Student: The target is holo-[acyl-carrier-protein] synthase from Veillonella: MKLGIDIIEIERIQKAIERNNAFIERVYTPTEVSYCKGKGKHQYESFAGLYAAKEAFLKALGTGMRYGSWQEIQIDHDELGAPYITISGVFKNIFEQAGYSDVQVSISHCQNIAMAQVILSK

The starting nanobody, numbered sequentially along its chain, is: QLQLVESGGGLVQAGGSMRLSCAASGSISYGYLGWHRQAPGKQRELVAAIDGAGAYYDDSVKGRFTISRDNTKNTVYLQMNSLKVEDTAVYYCARDNEDDPLELYWGQGTQVTVSS

Predicted starting complex, target first:
């Protein structure tokens, strides 16, 4: 079992997005962008939560961004709105080769801060 | 300290070709490396990038531009073919910041001017 956690200021994410389009295109999938923008005035909380989840996953996996892309770690939501992670590409191979079979994620935020925790289990 | 130095820009006629180079002071064998451009009065935009998953391109340059890297020289290239007047911009090399992934390291930029 491996644990990763990340905390990020929502304002930092908002500023990164507003500075230029490169941040969104580098980090988020089209599905994730549609999800976050659909939140309207709350979109930056969602962008920050998804970013924190991707960072928490990478911390749990222990690789950092080596070998893969941010978009290989997609945060999806089930029918009840609960987040789950869909892993693809290089990070999926690393995940399976390390012997993991399951990934759990939880995302929370307050007015200023988003947080995510990820647990990898065999 | 990471440094990025672009070169290869200049004046070229429409339909022509040009190759930009970005020399990095550190290893480029992993992480994000991208070419961005900024035309007068416009926002800086992504043109092409390469990371662990591969290369990807803006739709406006797809099929005309090719990004590549030479890990032994710590250099990333942008081969630009079939150049158009609308490709005129300052081209910047960018790399992810391992200490703060929200930020990119930027080069000083190189001017590309495409004349008709």

Tutor: All structures and binding effects here are computed by a model, not measured.

Student: What does the nanobody mutation Leu102→Ser do in CDR3?

Tutor: It is predicted to destabilize the complex. Leucine rests against the target's Arg12, Ile13, Phe23 and Tyr51, and a small polar serine probably cannot cover that largely hydrophobic patch, though the variant has no reliable structure. The starting design remains our reference, the best so far, on which each round builds.

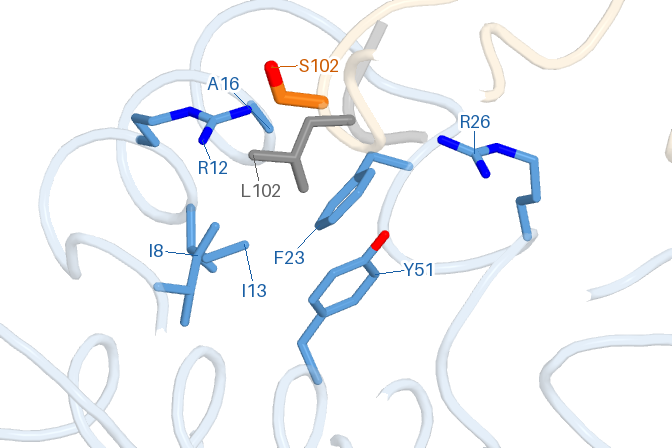
Leu102→Ser near target Ile13, Phe23 and Tyr51, with the old side chain gray, the new one orange and target residues blue. Only one of the repeated predictions is pictured each time, with dashes for its possible hydrogen bonds; the text follows the consensus of the predictions, so the two can differ.

Student: And Asp100→Tyr, in the same loop?

Tutor: Computed binding goes down. Aspartate forms a salt bridge with the target's Arg12. Tyrosine's placement is uncertain, but a neutral ring cannot supply that charge pairing, which likely explains the loss.

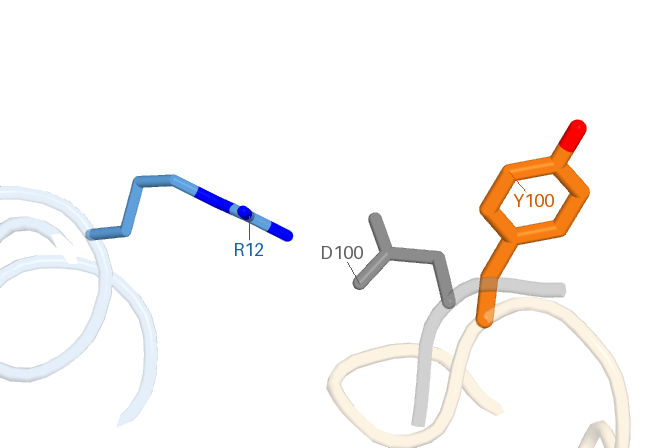
Asp100→Tyr beside target Arg12.

Student: What about Ala53→His in CDR2?

Tutor: Predicted affinity decreases sharply. Alanine only grazes the target's Ser69 and Glu72, so there is little contact to lose. Perhaps there is no room for a ring, but the variant is modelled too uncertainly to tell.

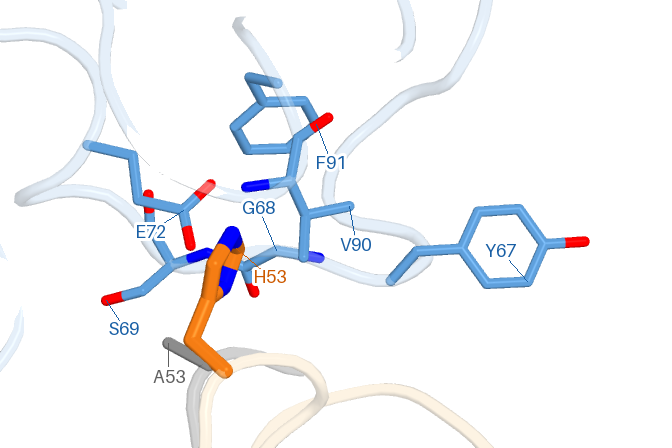
Ala53→His overlaid on the reference pose, near target Ser69 and Glu72.

Student: Next door, how does Gly52→Arg fare?

Tutor: It is predicted to be damaging. Glycine lies just within reach of Gly68 in a target loop. No dependable arrangement emerges for arginine, whose long, charged side chain may be hard to fit so near that loop.

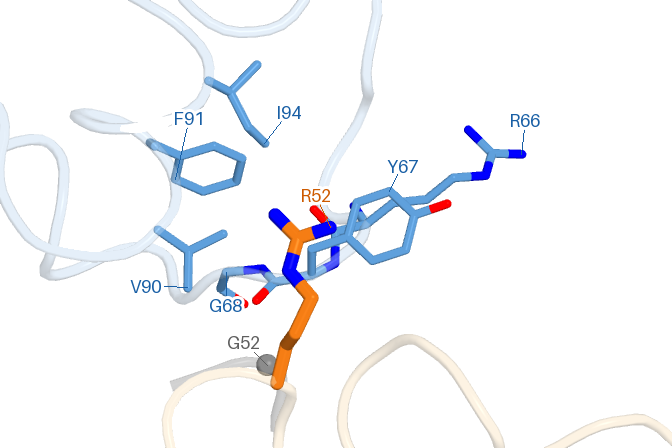
Gly52→Arg overlaid on the reference pose, near target Arg66, Tyr67 and Gly68.

Student: What happens with Tyr32→Asp in CDR1?

Tutor: Computed binding goes down steeply. The tyrosine lies against the target's Arg26. Aspartate might seem a natural partner for arginine, but the variant cannot be placed with confidence. I would infer that a broad aromatic surface matters more here than an opposite charge.

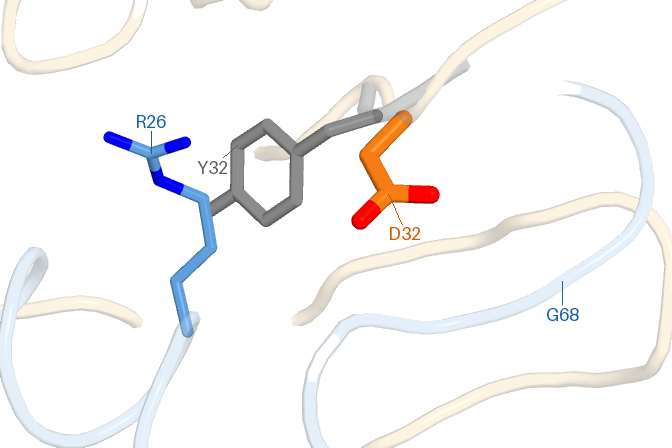
Tyr32→Asp overlaid on the reference pose, with target Arg26 and Gly68.

Student: Back in CDR3, what about Leu102→Tyr?

Tutor: It is predicted to destabilize the complex severely. Leucine's fit against the target's Arg12, Ile13, Phe23 and Tyr51 gives way to an unresolved binding mode. Either the ring's bulk or its polar hydroxyl could be responsible; this round cannot separate them.

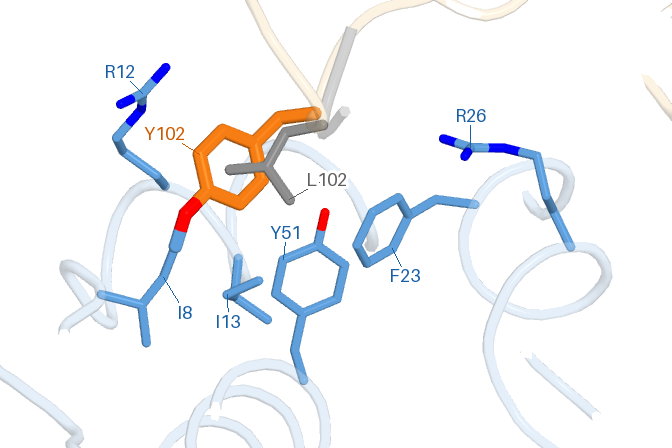
Leu102→Tyr among target Arg12, Ile13, Phe23 and Tyr51.

Student: And Leu104→Arg, two residues along?

Tutor: Predicted affinity decreases greatly. Leucine leans on the target's Arg26, so the mutation could bring two positive charges together. Repulsion is plausible, although there is no trustworthy structure to confirm it.

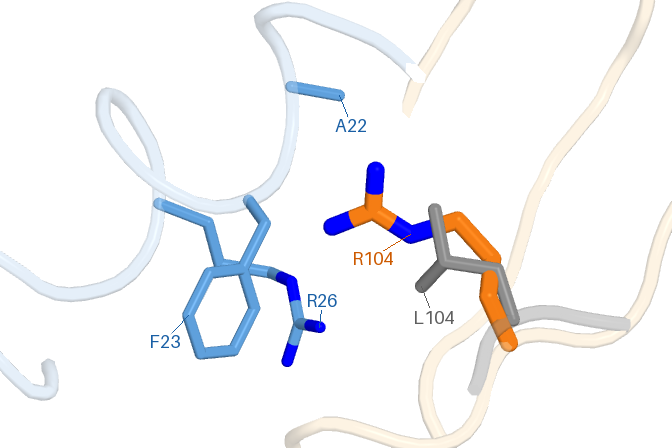
Leu104→Arg overlaid on the reference pose, near target Ala22, Phe23 and Arg26.

Student: What does Tyr32→Trp do?

Tutor: It is predicted to stabilize the complex. Tryptophan keeps the contact with the target's Arg26 and also reaches Ala22, a helical turn away. Its larger ring system probably covers more of the helix, which fits aspartate's poor showing here. The Trp32 design becomes the reference.

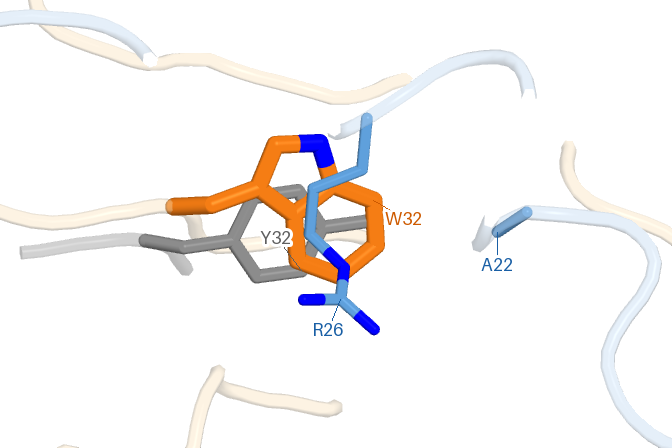
Tyr32→Trp beside target Ala22 and Arg26.

Student: How about Asp51→Asn in CDR2?

Tutor: That is predicted to be highly damaging. Aspartate hydrogen-bonds to the target's Ser69, while the variant finds no convincing docked position. Asparagine is similar in size but neutral, so the site may depend on the carboxylate, a stronger hydrogen-bond acceptor.

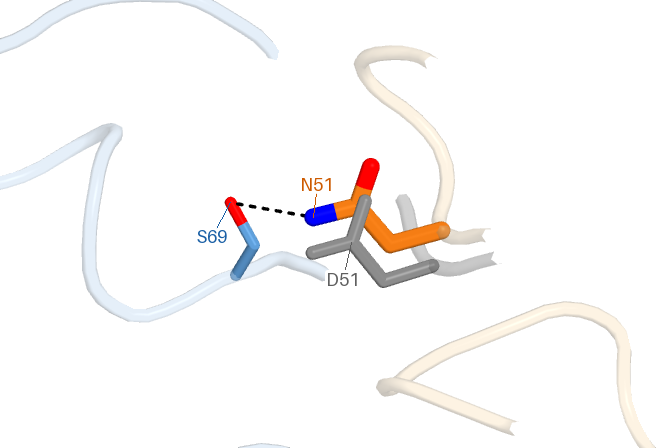
Asp51→Asn beside target Ser69.

Student: What comes of Tyr30→Gly in CDR1?

Tutor: It is predicted to be tolerated, with computed binding about level. Tyrosine lies along the target's Arg66 and Tyr67, whereas glycine merely brushes Met65 and Arg66. A visible contact, it seems, need not contribute much overall. The reference keeps Tyr30.

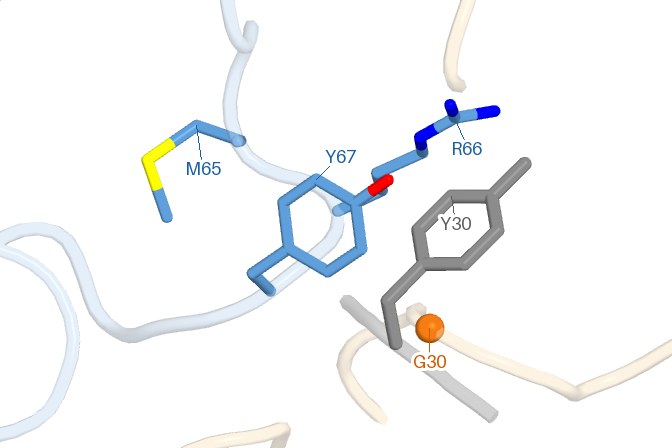
Tyr30→Gly with target Met65, Arg66 and Tyr67.

Student: And Leu102→Asp?

Tutor: Computed binding goes down a long way. In this reference, leucine touches the target's Arg12, Ile13, Ala16, Phe23 and Tyr51. Aspartate's contacts cannot be assigned, but burying a charge among mostly nonpolar groups is probably costly, even with an arginine nearby.

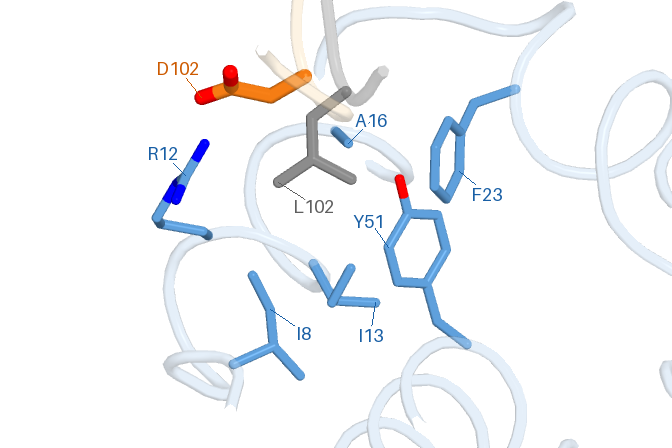
Leu102→Asp among target Arg12, Ile13, Ala16 and Phe23.

Student: What about Gly52→Ser?

Tutor: Predicted affinity increases. Glycine only skimmed the target, but serine sits against its Gly68 and hydrogen-bonds to its Glu72 and the backbone of Ser69. A small polar group apparently fits where arginine did not.

Elsewhere, binder Trp32 gains a hydrogen bond to target Glu25, binder Tyr56 settles against that same glutamate, and framework Leu46 gains a backbone hydrogen bond with target Asn21. The benefit may therefore be spread across the interface. Ser52 joins Trp32 in the reference.

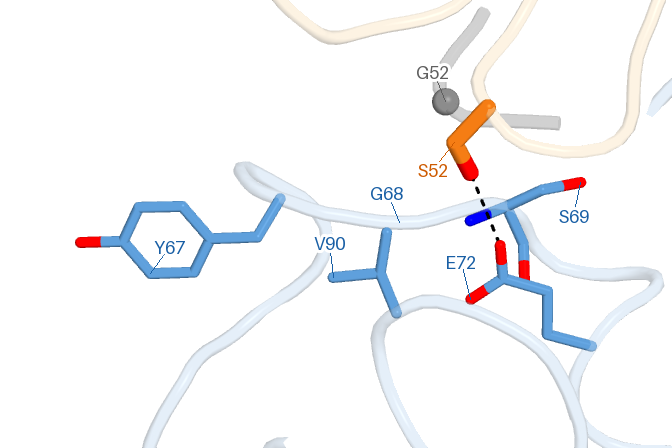
Gly52→Ser beside target Gly68, Ser69 and Glu72.

Student: How does Asp96→Pro in CDR3 turn out?

Tutor: It is predicted to destabilize the complex. Proline presses on the target's Arg26, which aspartate hardly reached, but binder Trp32 loses its hydrogen bond to target Glu25. Proline's constrained backbone may shift the loop at a cost that outweighs the local gain.

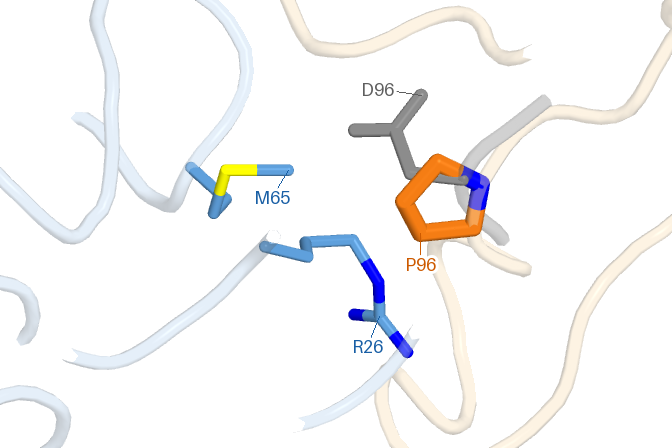
Asp96→Pro with target Arg26 and Met65.

Student: And Tyr56→Asn in CDR2?

Tutor: Computed binding goes down. Tyrosine rests on the target's Glu25, while the shorter asparagine makes no lasting contact. The binder's Trp32, Leu46 and Asp51 also lose hydrogen bonds. New contacts from binder Arg44 to target Asn20 and binder Leu104 to target Asn21 apparently do not compensate.

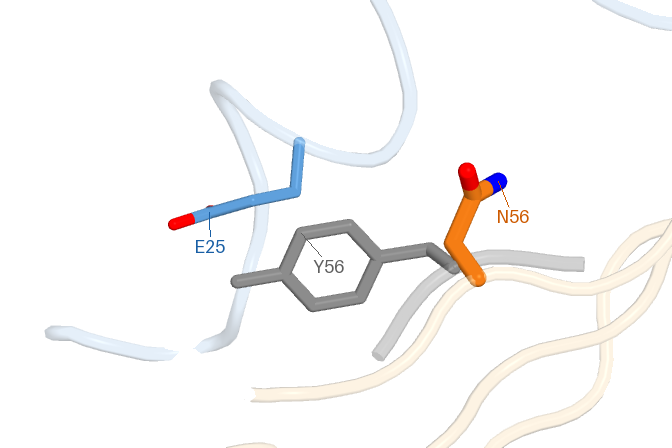
Tyr56→Asn beside target Glu25.

Student: What does Leu104→Arg do now that Trp32 and Ser52 are present?

Tutor: It is again predicted to be very damaging. Leucine still adjoins the target's Arg26, and the variant again lacks a credible bound structure. The same result in two backgrounds is consistent with positive charge being unwelcome here.

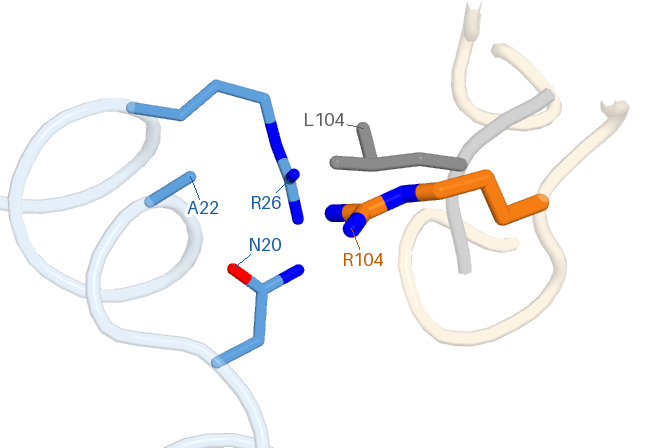
Leu104→Arg near target Asn20, Ala22 and Arg26.

Student: What about Ser52→Asn?

Tutor: Predicted affinity decreases. Asparagine still meets the target's Gly68, but trades serine's hydrogen bonds with Ser69 and Glu72 for one to the backbone of Tyr67. The binder's Asp51 and Leu46 lose their hydrogen bonds too. Serine's shorter reach seems better matched to this loop.

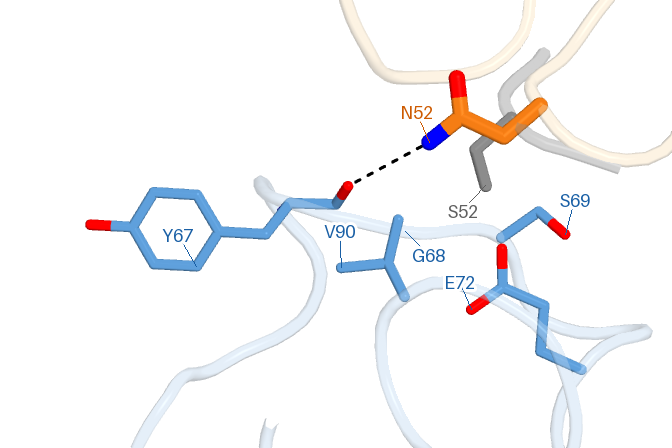
Ser52→Asn with target Tyr67, Gly68, Ser69 and Glu72.

Student: How does Gly31→Leu in CDR1 fare?

Tutor: It is predicted to be damaging. Glycine has a glancing contact with the target's Arg66, and leucine finds no steady partner. Binder Ser52 exchanges its hydrogen bond to target Glu72 for one to the Gly68 backbone, while binder Asp96 gains a salt bridge with target Arg26. These mixed changes do not clearly explain the result.

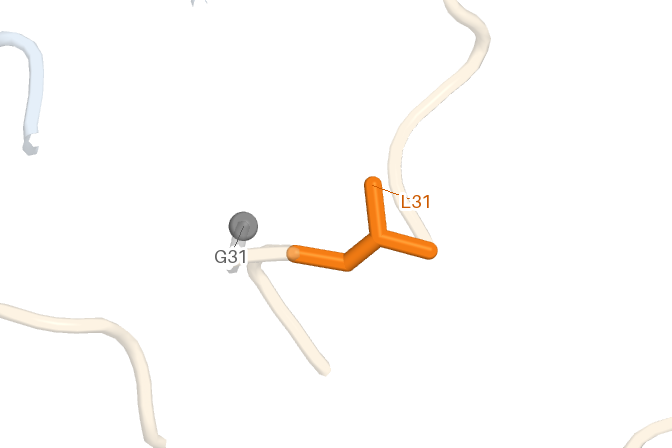
Gly31→Leu, with no target residue close enough to be drawn.

Student: And Asp51→Leu?

Tutor: Computed binding goes down sharply. Leucine touches the target's Gln71, but its side chain cannot hydrogen-bond to Ser69. The binder's Trp32 and Leu46 lose hydrogen bonds, its Ser52 rearranges, and its Asp96 pairs with target Arg26. Taken with the asparagine result, this suggests that position 51 needs its carboxylate.

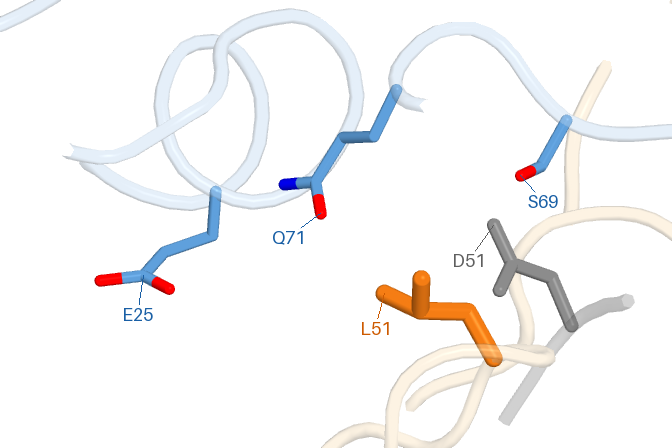
Asp51→Leu with target Glu25, Ser69 and Gln71.

Student: What does Leu102→Phe do?

Tutor: It is predicted to be advantageous, and becomes the reference. Phenylalanine retains leucine's contacts with the target's Arg12, Phe23 and Tyr51 and the backbone hydrogen bond with Arg19. Relative to the preceding reference, it adds Ile8, Ile13 and Ala16, apparently filling the patch more completely. Tyrosine's trouble may thus have been its hydroxyl, although that round used a different background.

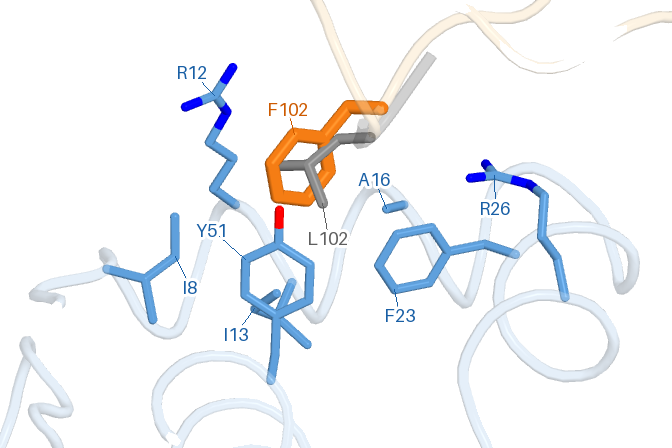
Leu102→Phe among target Ile8, Ile13, Ala16, Phe23 and Tyr51.

Student: Which design comes out best overall?

Tutor: The one carrying Tyr32→Trp + Gly52→Ser + Leu102→Phe, whose computed binding is far better than the start's: QLQLVESGGGLVQAGGSMRLSCAASGSISYGWLGWHRQAPGKQRELVAAIDSAGAYYDDSVKGRFTISRDNTKNTVYLQMNSLKVEDTAVYYCARDNEDDPFELYWGQGTQVTVSS

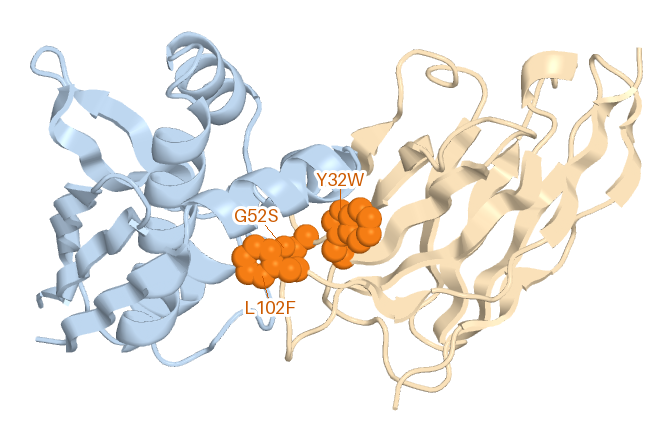
The whole final complex, with the target pale blue, the binder pale orange and side chains that differ from the start as orange spheres.

Student: So what does this target want from a binder?

Tutor: Against its helices, the predictions favor large hydrophobic or aromatic side chains: Phe102 in the patch around target Ile13 and Phe23, Trp32 across target Ala22, Glu25 and Arg26, and Tyr56 on target Glu25. Around target Ser69 they favor compact residues, with a carboxylate at binder position 51, serine at 52 and alanine at 53.

They also favor Asp100 opposite target Arg12. Binder Glu98 and Glu103 pair with target Arg66 and Arg19, and binder Pro101 rests on target Trp70, but no round tests those three. The binder's Tyr30 ring appears dispensable.

In the binder, the predictions argue against polar or charged groups at 102, arginine at 104, bulk at 52 or 53, small polar replacements for the rings at 32 and 56, neutral replacements at 51 or 100, leucine at 31 and proline at 96.